The target was a bacterial protein containing a TrfB transcriptional repressor domain. Its binding site spanned helices and adjoining loops, and the binder was an antibody Fv.

Target sequence: MTAEQFRLLRLQDTRIKPLNQWALHEIFVKGRSQRELAEELGINRSAMSQLVRKAWQRYLELPGNDTRLTTVTITIPAKYERALHAWVQDAHRLSNHPDQDKMT

Starting design: VH: EVQLVQSGAEVKKPGESLKISCKGSGYTKNVYFIGWVRQMPGKGLEWMGIILPGYDVIRYSPSFQGQVTISADKSITTAYLQWSSLKASDTAMYYCARLSNVRDPPLRGLWGQGTLVTVSS VL: DIVMTQTPLSSPVTLGQPASISCRSSQSLLDFLGKIDLSWLQQRPGQPPRLLIYEASNRASGVPDRFSGSGAGTDFTLKISRVEAEDVGVYYCMQMLFFPFTFGGGTKVEIK

Predicted complex (target, then binder):
């Protein structure tokens, strides 16, 4: 993860304590080991692993970082079916080729 | 046992500069912030800012941004609080505190003894 | 900024009787790992602050078991089951989850 990608996480706006935010920067940006940082923070490795996993989940939740598809079942008035289909098609187009739908 | 030892009391005049210190003594392998806290006479506690000694990480509470300078000397685990031009309203007790994730009580929430700063003409 | 509101401002107590101090935060203090970032400090007259309670309910080492903390979300309570003369001082709640870190306004406990 680059320093720019890390900054875009905006961890200062989260429920992550400042010392833990610093530790995540050392791990994701500077490549330090979770074992080393757990020892320096005085927390067990399980707590460090949980911190890293939850921060990675936040990274995946940012626009463009999670490319997974999901399926939902919804019930809507029939008159909106075509509008829903159009929005779904546009979402697929933007996810696969986000810049190709922009006319030059 | 780790202790925070602060520099001695100061009596100053308005317009003078001042730098007070907070030195960690004893042994620890843990990383911690040092925070500075102000207590005006007869008043409550206010966070001024935090620093991670040995790293370039400093944050000021908004009301203290530009009013003081927080710094550190990583080689001796000392944090500093500094004014370029003292005002009478800077008269207060100043505490430093260790801020870590360690749950064992001797290392968590450890406070210095305080430095009384009196600014009067 | 997280506002920490303490009540009462002053708590005169008869020696040996209980005391109860309330702290309310302007938002939840539940952190990313599911821990509550709420601490209670004691400041005896002429002394620096001392940690009593961390994570809302855990006593710090050397703190008598007559001190107990409770609460979740935004409402927290410090209780002293039997006030002793050495318990005189000002008590603060504190959060260090969101920067800037903030204290409650303090509650003075005194013997009447």
């Amino acid at each position: 993860m680059t320093a720019e990608q890390f900054r875009l996480l905006r961890l200062q706006d989260t429920r992550i304590k400042p010392l833990n935010q610093w530790a995540l920067h050392e791990i994701f940006v500077k490549g330090r080991s979770q074992r080393e940082l757990a020892e320096e923070l005085g927390i067990n490795r399980s707590a460090m692993s949980q911190l890293v996993r939850k921060a990675w989940q936040r990274y995946l939740e940012l626009p463009g970082n999670d490319t997974r598809l999901t399926t939902v079942t919804i019930t809507i008035p029939a008159k909106y079916e075509r509008a829903l289909h159009a929005w779904v098609q546009d979402a697929h187009r933007l996810s696969n080729h986000p810049d190709q739908d922009k006319m030059t | 046992e780790v202790q925070l030892v602060q520099s001695g009391a100061e009596v100053k005049k308005p317009g003078e500069s001042l730098k007070i210190s907070c030195k960690g003594s004893g042994y620890t392998k843990n990383v911690y912030f040092i925070g500075w806290v102000r207590q005006m006479p007869g008043k409550g506690l206010e966070w001024m800012g935090i620093i991670l000694p040995g790293y370039d990480v400093i944050r000021y509470s908004p009301s203290f941004q530009g009013q003081v300078t927080i710094s550190a000397d990583k080689s001796i685990t000392t944090a500093y609080l500094q004014w370029s031009s003292l005002k009478a309203s800077d008269t207060a007790m100043y505490y430093c505190a260790r801020l870590s994730n360690v749950r064992d009580p001797p290392l968590r929430g450890l406070w210095g003894q305080g430095t009384l700063v009196t600014v009067s003409s | 900024d997280i506002v920490m509101t303490q009540t009462p401002l002053s708590s005169p107590v008869t020696l040996g009787q209980p005391a109860s101090i309330s702290c309310r935060s302007s938002q939840s203090l539940l952190d990313f790992l599911g821990k509550i970032d709420l601490s209670w400090l004691q400041q005896r007259p002429g002394q620096p602050p001392r940690l009593l309670i961390y994570e809302a309910s855990n006593r710090a080492s050397g703190v008598p078991d007559r001190f107990s903390g409770s609460g979740a979300g935004t409402d927290f309570t410090l209780k002293i089951s039997r006030v002793e003369a050495e318990d005189v001082g000002v008590y603060y709640c504190m959060q260090m989850l969101f920067f800037p870190f903030t204290f409650g306004g303090g509650t003075k406990v005194e013997i009447k």

Nothing was measured; all structures and effects on binding were computed predictions. Numbering is sequential along each chain, with H: and L: marking the binder's heavy and light chains and target residues left unprefixed. Initially, the heavy chain lay against L19, W22 and E40, while the light chain met R15 through P18 and the helix bearing L51.

## Variant 1

H:V31N, L:D31Q and L:L97G came together. H:V31 had packed against W22 and E40, L:D31 had formed a salt bridge with K17, and L:L97 had rested on R15. With these substitutions, predicted binding suffered greatly. No reliable pose emerged, so the damage could not be apportioned.

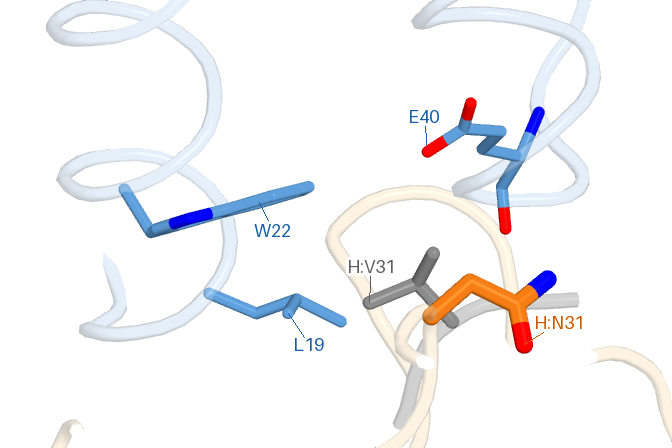
H:V31N laid onto the earlier pose near L19, W22 and E40, with the old side chain gray, the new orange and target residues blue. Dashes in these pictures mark polar contacts in a single prediction; the description keeps to bonds found in a majority of the models.

## Variant 2

H:V31M and H:Y55D replaced two residues touching W22, while L:D37A replaced a salt-bridge partner of K17. This variant was predicted to bind worse. Its pose was uncertain, leaving lost aromatic packing and lost charge pairing as possibilities only.

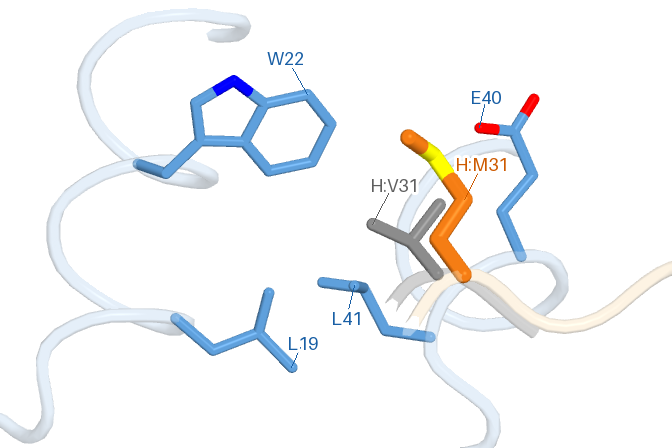
H:V31M near L19, W22, E40 and L41.

## Variant 3

L:F32V shrank a residue that had touched I16, L51 and K54 and shared a backbone hydrogen bond with R15. The modelled interface was far better than that of the start, and this variant became the running best. Valine kept that bond and packed against R15, I16 and K54; elsewhere, H:Y55 gained a hydrogen bond to R32. Removing the bulky ring probably let the loop settle more comfortably.

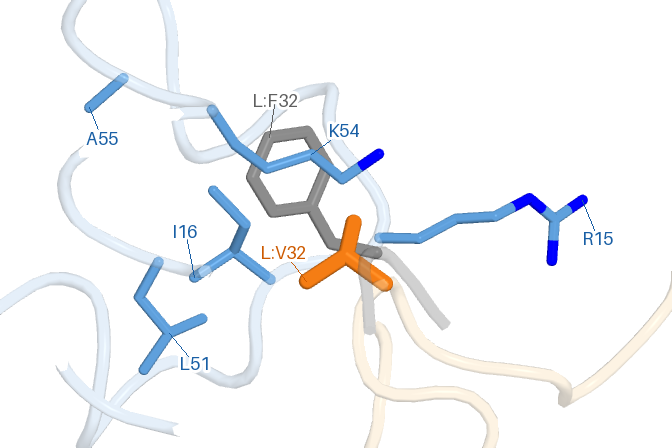
L:F32V among R15, I16, L51 and K54.

## Variant 4

L:L29R replaced a leucine that had only grazed R15. Predicted binding was essentially unaffected, and the substitution was not kept. Arginine found no lasting partner, suggesting a peripheral position, although L:D37 lost its salt bridge to K17.

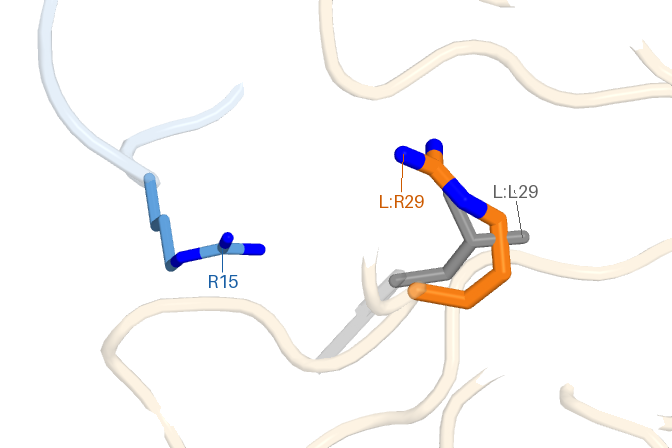
L:L29R beside R15.

## Variant 5

H:N30D, H:L52M and L:F98L altered residues that had contacted the E39 and E40 backbone, W22 and R15, respectively. The variant was expected to bind far worse. Methionine still met W22, but aspartate lost the backbone hydrogen bonds and leucine left R15. Either loss, or an acid placed near two glutamates, could have contributed.

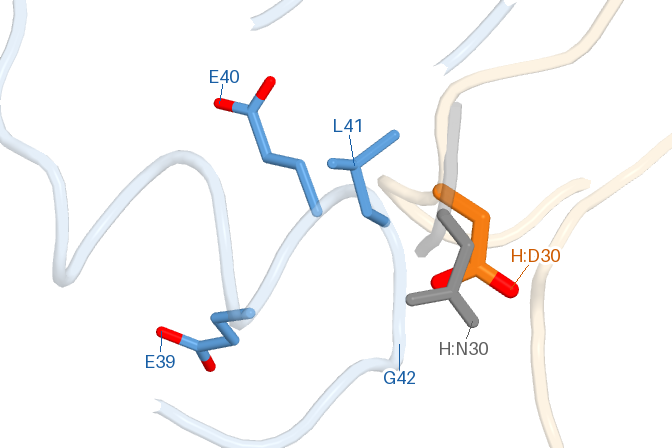
H:N30D near E39, E40, L41 and G42.

## Variant 6

H:V31N, now alone, replaced the valine that had packed against W22 and E40 and bonded to the E40 backbone. The computed interface was far poorer than that of the running best. Asparagine touched W22 and hydrogen-bonded to E40, but the backbone pairing vanished, as did the bonds from H:N30. A compact hydrophobic side chain apparently held this loop in register.

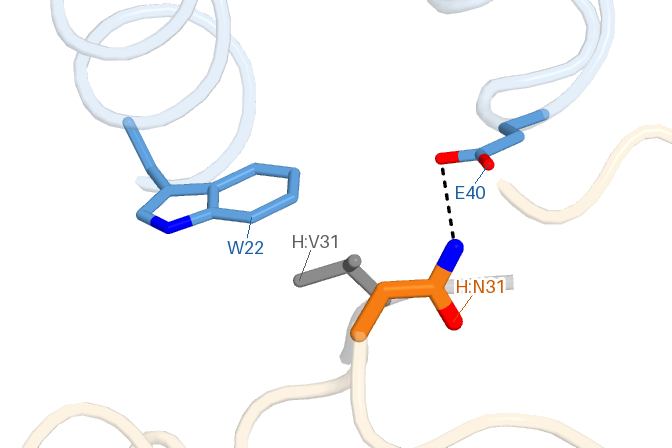
H:V31N beside W22 and E40, with the old binder laid onto the new pose.

## Variant 7

H:Y55M removed a tyrosine that had leaned on W22 and hydrogen-bonded to R32. Here, modelled binding suffered. Methionine reached W22 and the target's H25, but the R32 bond disappeared, along with bonds from H:N30 and H:V31 to the target backbone. The phenol ring may have helped position the neighboring loop.

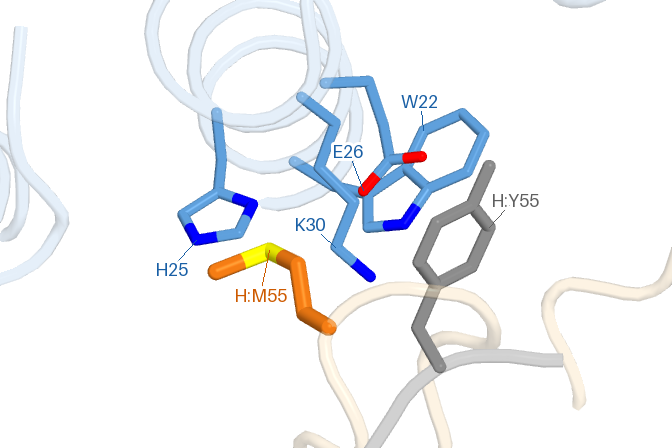
H:Y55M near target W22, H25 and E26, with the old binder laid onto the new pose.

## Variant 8

H:N30I and H:V31P changed the pair bonded to the E39 and E40 backbone, while H:N101S changed a partner of N20 and I43. The variant was predicted to bind much worse. All three new residues made only glancing contact. Proline cannot donate a backbone hydrogen bond and may have distorted the loop, though its effect was not isolated.

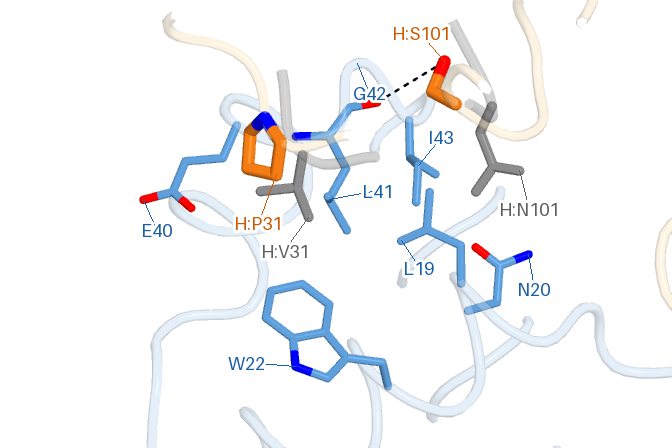
H:V31P and H:N101S near N20, W22, E40 and I43.

## Variant 9

H:N30I was combined with H:V102S and L:A60G. The asparagine had bonded to the E39 and E40 backbone, the valine had brushed L41 and G42, and the alanine had no regular partner. The predicted interface surpassed that of the running best, and all three were carried forward.

Isoleucine packed against L41, serine paired with the L41 backbone, and glycine stayed clear of the target. H:R103 also bonded to the G42 backbone. This closer fit plausibly outweighed lost contacts, including those of H:Y55 with R32 and L:D37 with K17, but no single substitution could be credited.

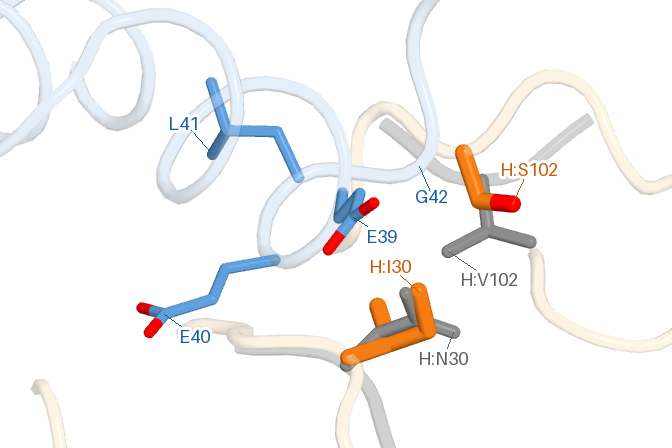
H:N30I and H:V102S near E39, E40, L41 and G42.

## Variant 10

L:M96D replaced a methionine that had scarcely reached P18. Predicted binding improved, making this the running best. Aspartate formed a salt bridge with K17 as L:D31 lost its own, while H:N101 gained a hydrogen bond to K17 and H:L52 reached L19. The new carboxylate probably held the lysine where both chains could engage it.

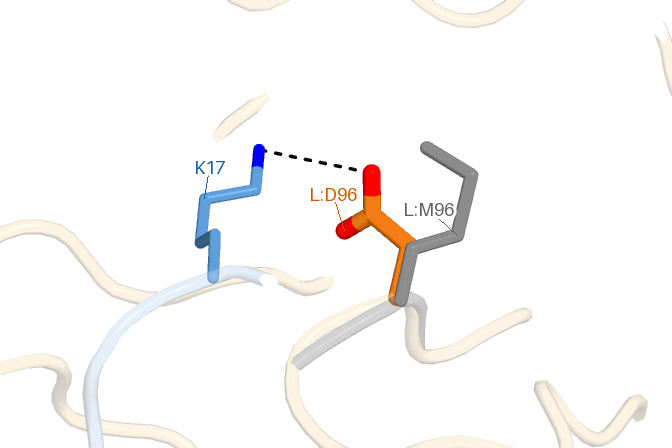
L:M96D beside K17.

## Variant 11

L:L33I, L:F98I and L:F99R came together. L:L33 had lain against A47, Q50 and L51, L:F98 against R15, and L:F99 only lightly against P18. The variant was modelled as binding far worse. Arginine packed against P18, but L:I33 lost A47 and L:I98 lost R15, and heavy-chain packing on L19 diminished. The cost may have been spread across these sites.

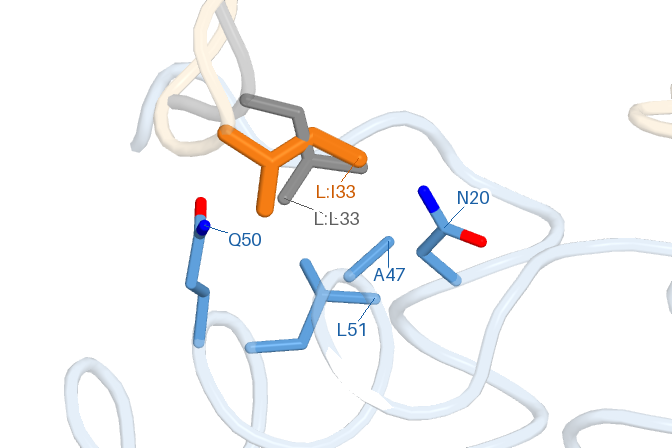
L:L33I near N20, A47, Q50 and L51.

## Variant 12

L:L33K changed only the leucine on A47, Q50 and L51. The computed interface fell below that of the running best. Lysine retained just L51, suggesting that this helical face preferred leucine's branched, nonpolar tip to a flexible, charged one.

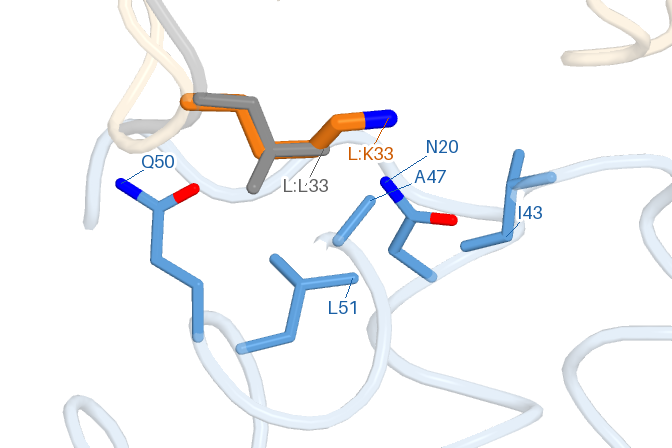
L:L33K near I43, A47, Q50 and L51.

## Variant 13

L:L30K altered a residue whose backbone had hydrogen-bonded to R15. Modelled binding hardly changed, and the running best stood. Lysine preserved the bond, presumably because it depended little on the side chain.

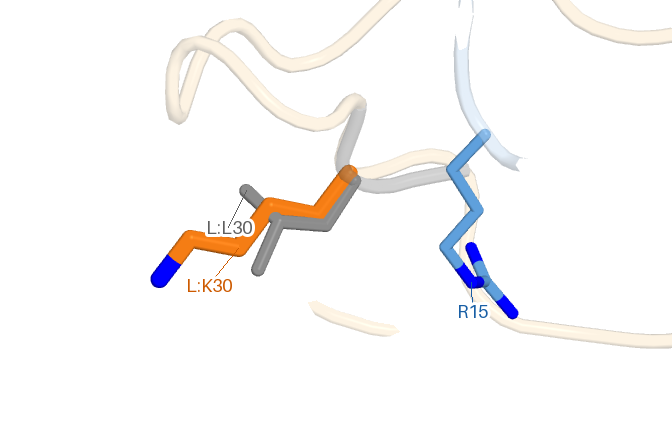
L:L30K beside R15.

## Variant 14

H:Y55W, H:S102L and L:D96P replaced partners of W22 and R32, the L41 backbone, and K17, respectively. The variant was expected to bind much worse. Tryptophan stayed on W22, but the hydrogen bonds to R32 and L41 and the salt bridge from L:D96 all disappeared. These combined polar losses were a likely cause.

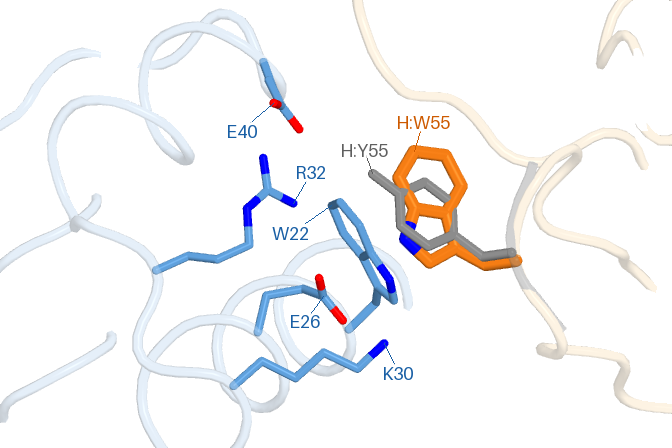
H:Y55W near W22, E26, R32 and E40.

## Variant 15

H:F33L, H:L99W and L:L30F were made together. H:F33 had covered P18 and L19, H:L99 had skimmed L19, and the L:L30 backbone had bonded to R15. The modelled interface was far worse than that of the running best. L:F30 kept its bond, but H:L33 exchanged P18 for W22, H:W99 made no stable contact, and H:V31 and H:Y55 left W22. Redistributed bulk may have disturbed the heavy chain's fit.

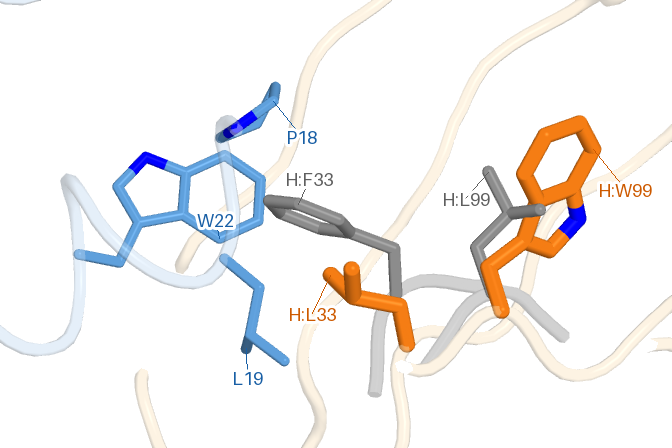
H:F33L and H:L99W near P18, L19 and W22.

## Variant 16

L:V32Q replaced the valine nestled against R15, I16 and K54. Predicted binding was about the same, so valine stayed. Glutamine kept the R15 backbone bond, touched I16, L51 and K54, and added a hydrogen bond with Q50. The position seemed to accept polar or nonpolar side chains less bulky than phenylalanine.

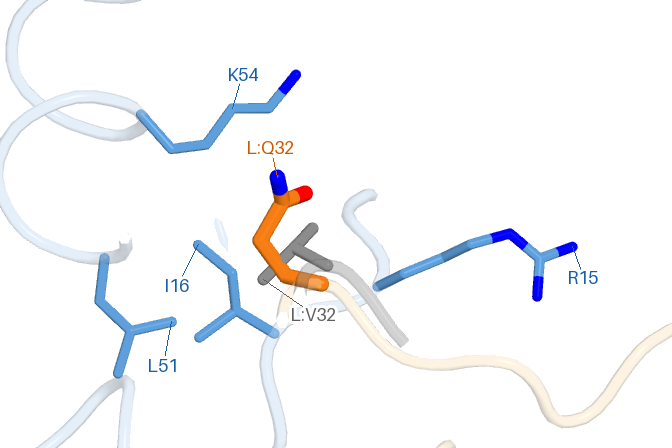
L:V32Q among R15, I16, L51 and K54.

## Variant 17

L:F101D removed a ring that had rested on P18. The variant was predicted to bind worse. Aspartate made no persistent contact, probably because a short, charged group could not replace an aromatic face against proline.

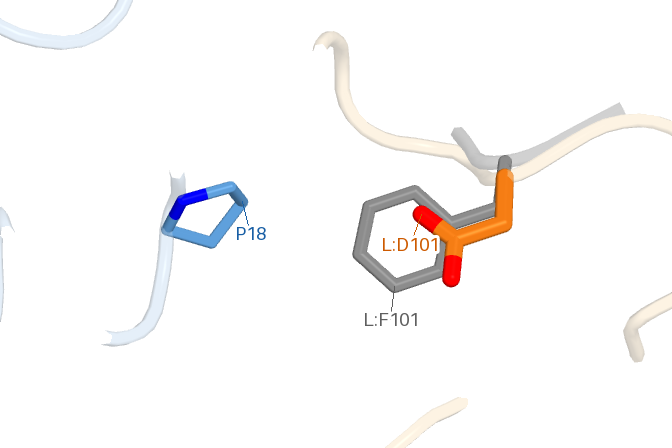
L:F101D beside P18.

## The overall best

Variant 10, carrying H:N30I, H:V102S, L:F32V, L:A60G and L:M96D, was the best overall. It was predicted to bind far better than the start, with a confidently modelled interface.

Final design: VH: EVQLVQSGAEVKKPGESLKISCKGSGYTKIVYFIGWVRQMPGKGLEWMGIILPGYDVIRYSPSFQGQVTISADKSITTAYLQWSSLKASDTAMYYCARLSNSRDPPLRGLWGQGTLVTVSS VL: DIVMTQTPLSSPVTLGQPASISCRSSQSLLDVLGKIDLSWLQQRPGQPPRLLIYEASNRGSGVPDRFSGSGAGTDFTLKISRVEAEDVGVYYCMQDLFFPFTFGGGTKVEIK

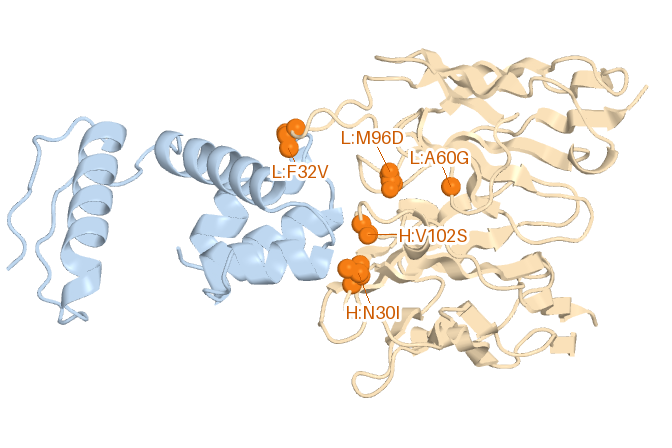
The final complex, with the target pale blue, the binder pale orange and side chains differing from the start as orange spheres.

On the heavy chain, the predictions favored compact, hydrophobic H:V31 and aromatic H:Y55 against W22. Nonpolar H:I30 and small H:S102 at L41, aromatic H:F33 on P18 and L19, and polar H:N101 at K17 and N20 also belonged to the preferred interface, though they were varied only in combinations.

On the light chain, they favored an acid at L:96 facing K17, a modestly sized residue at L:32, leucine at L:33 and an aromatic ring at L:101, while tolerating basic residues at L:29 and L:30. They disfavored phenylalanine at L:32, charge on the hydrophobic contacts of L:33 and L:101, and substitutions that disrupted backbone pairing with E40 and L41.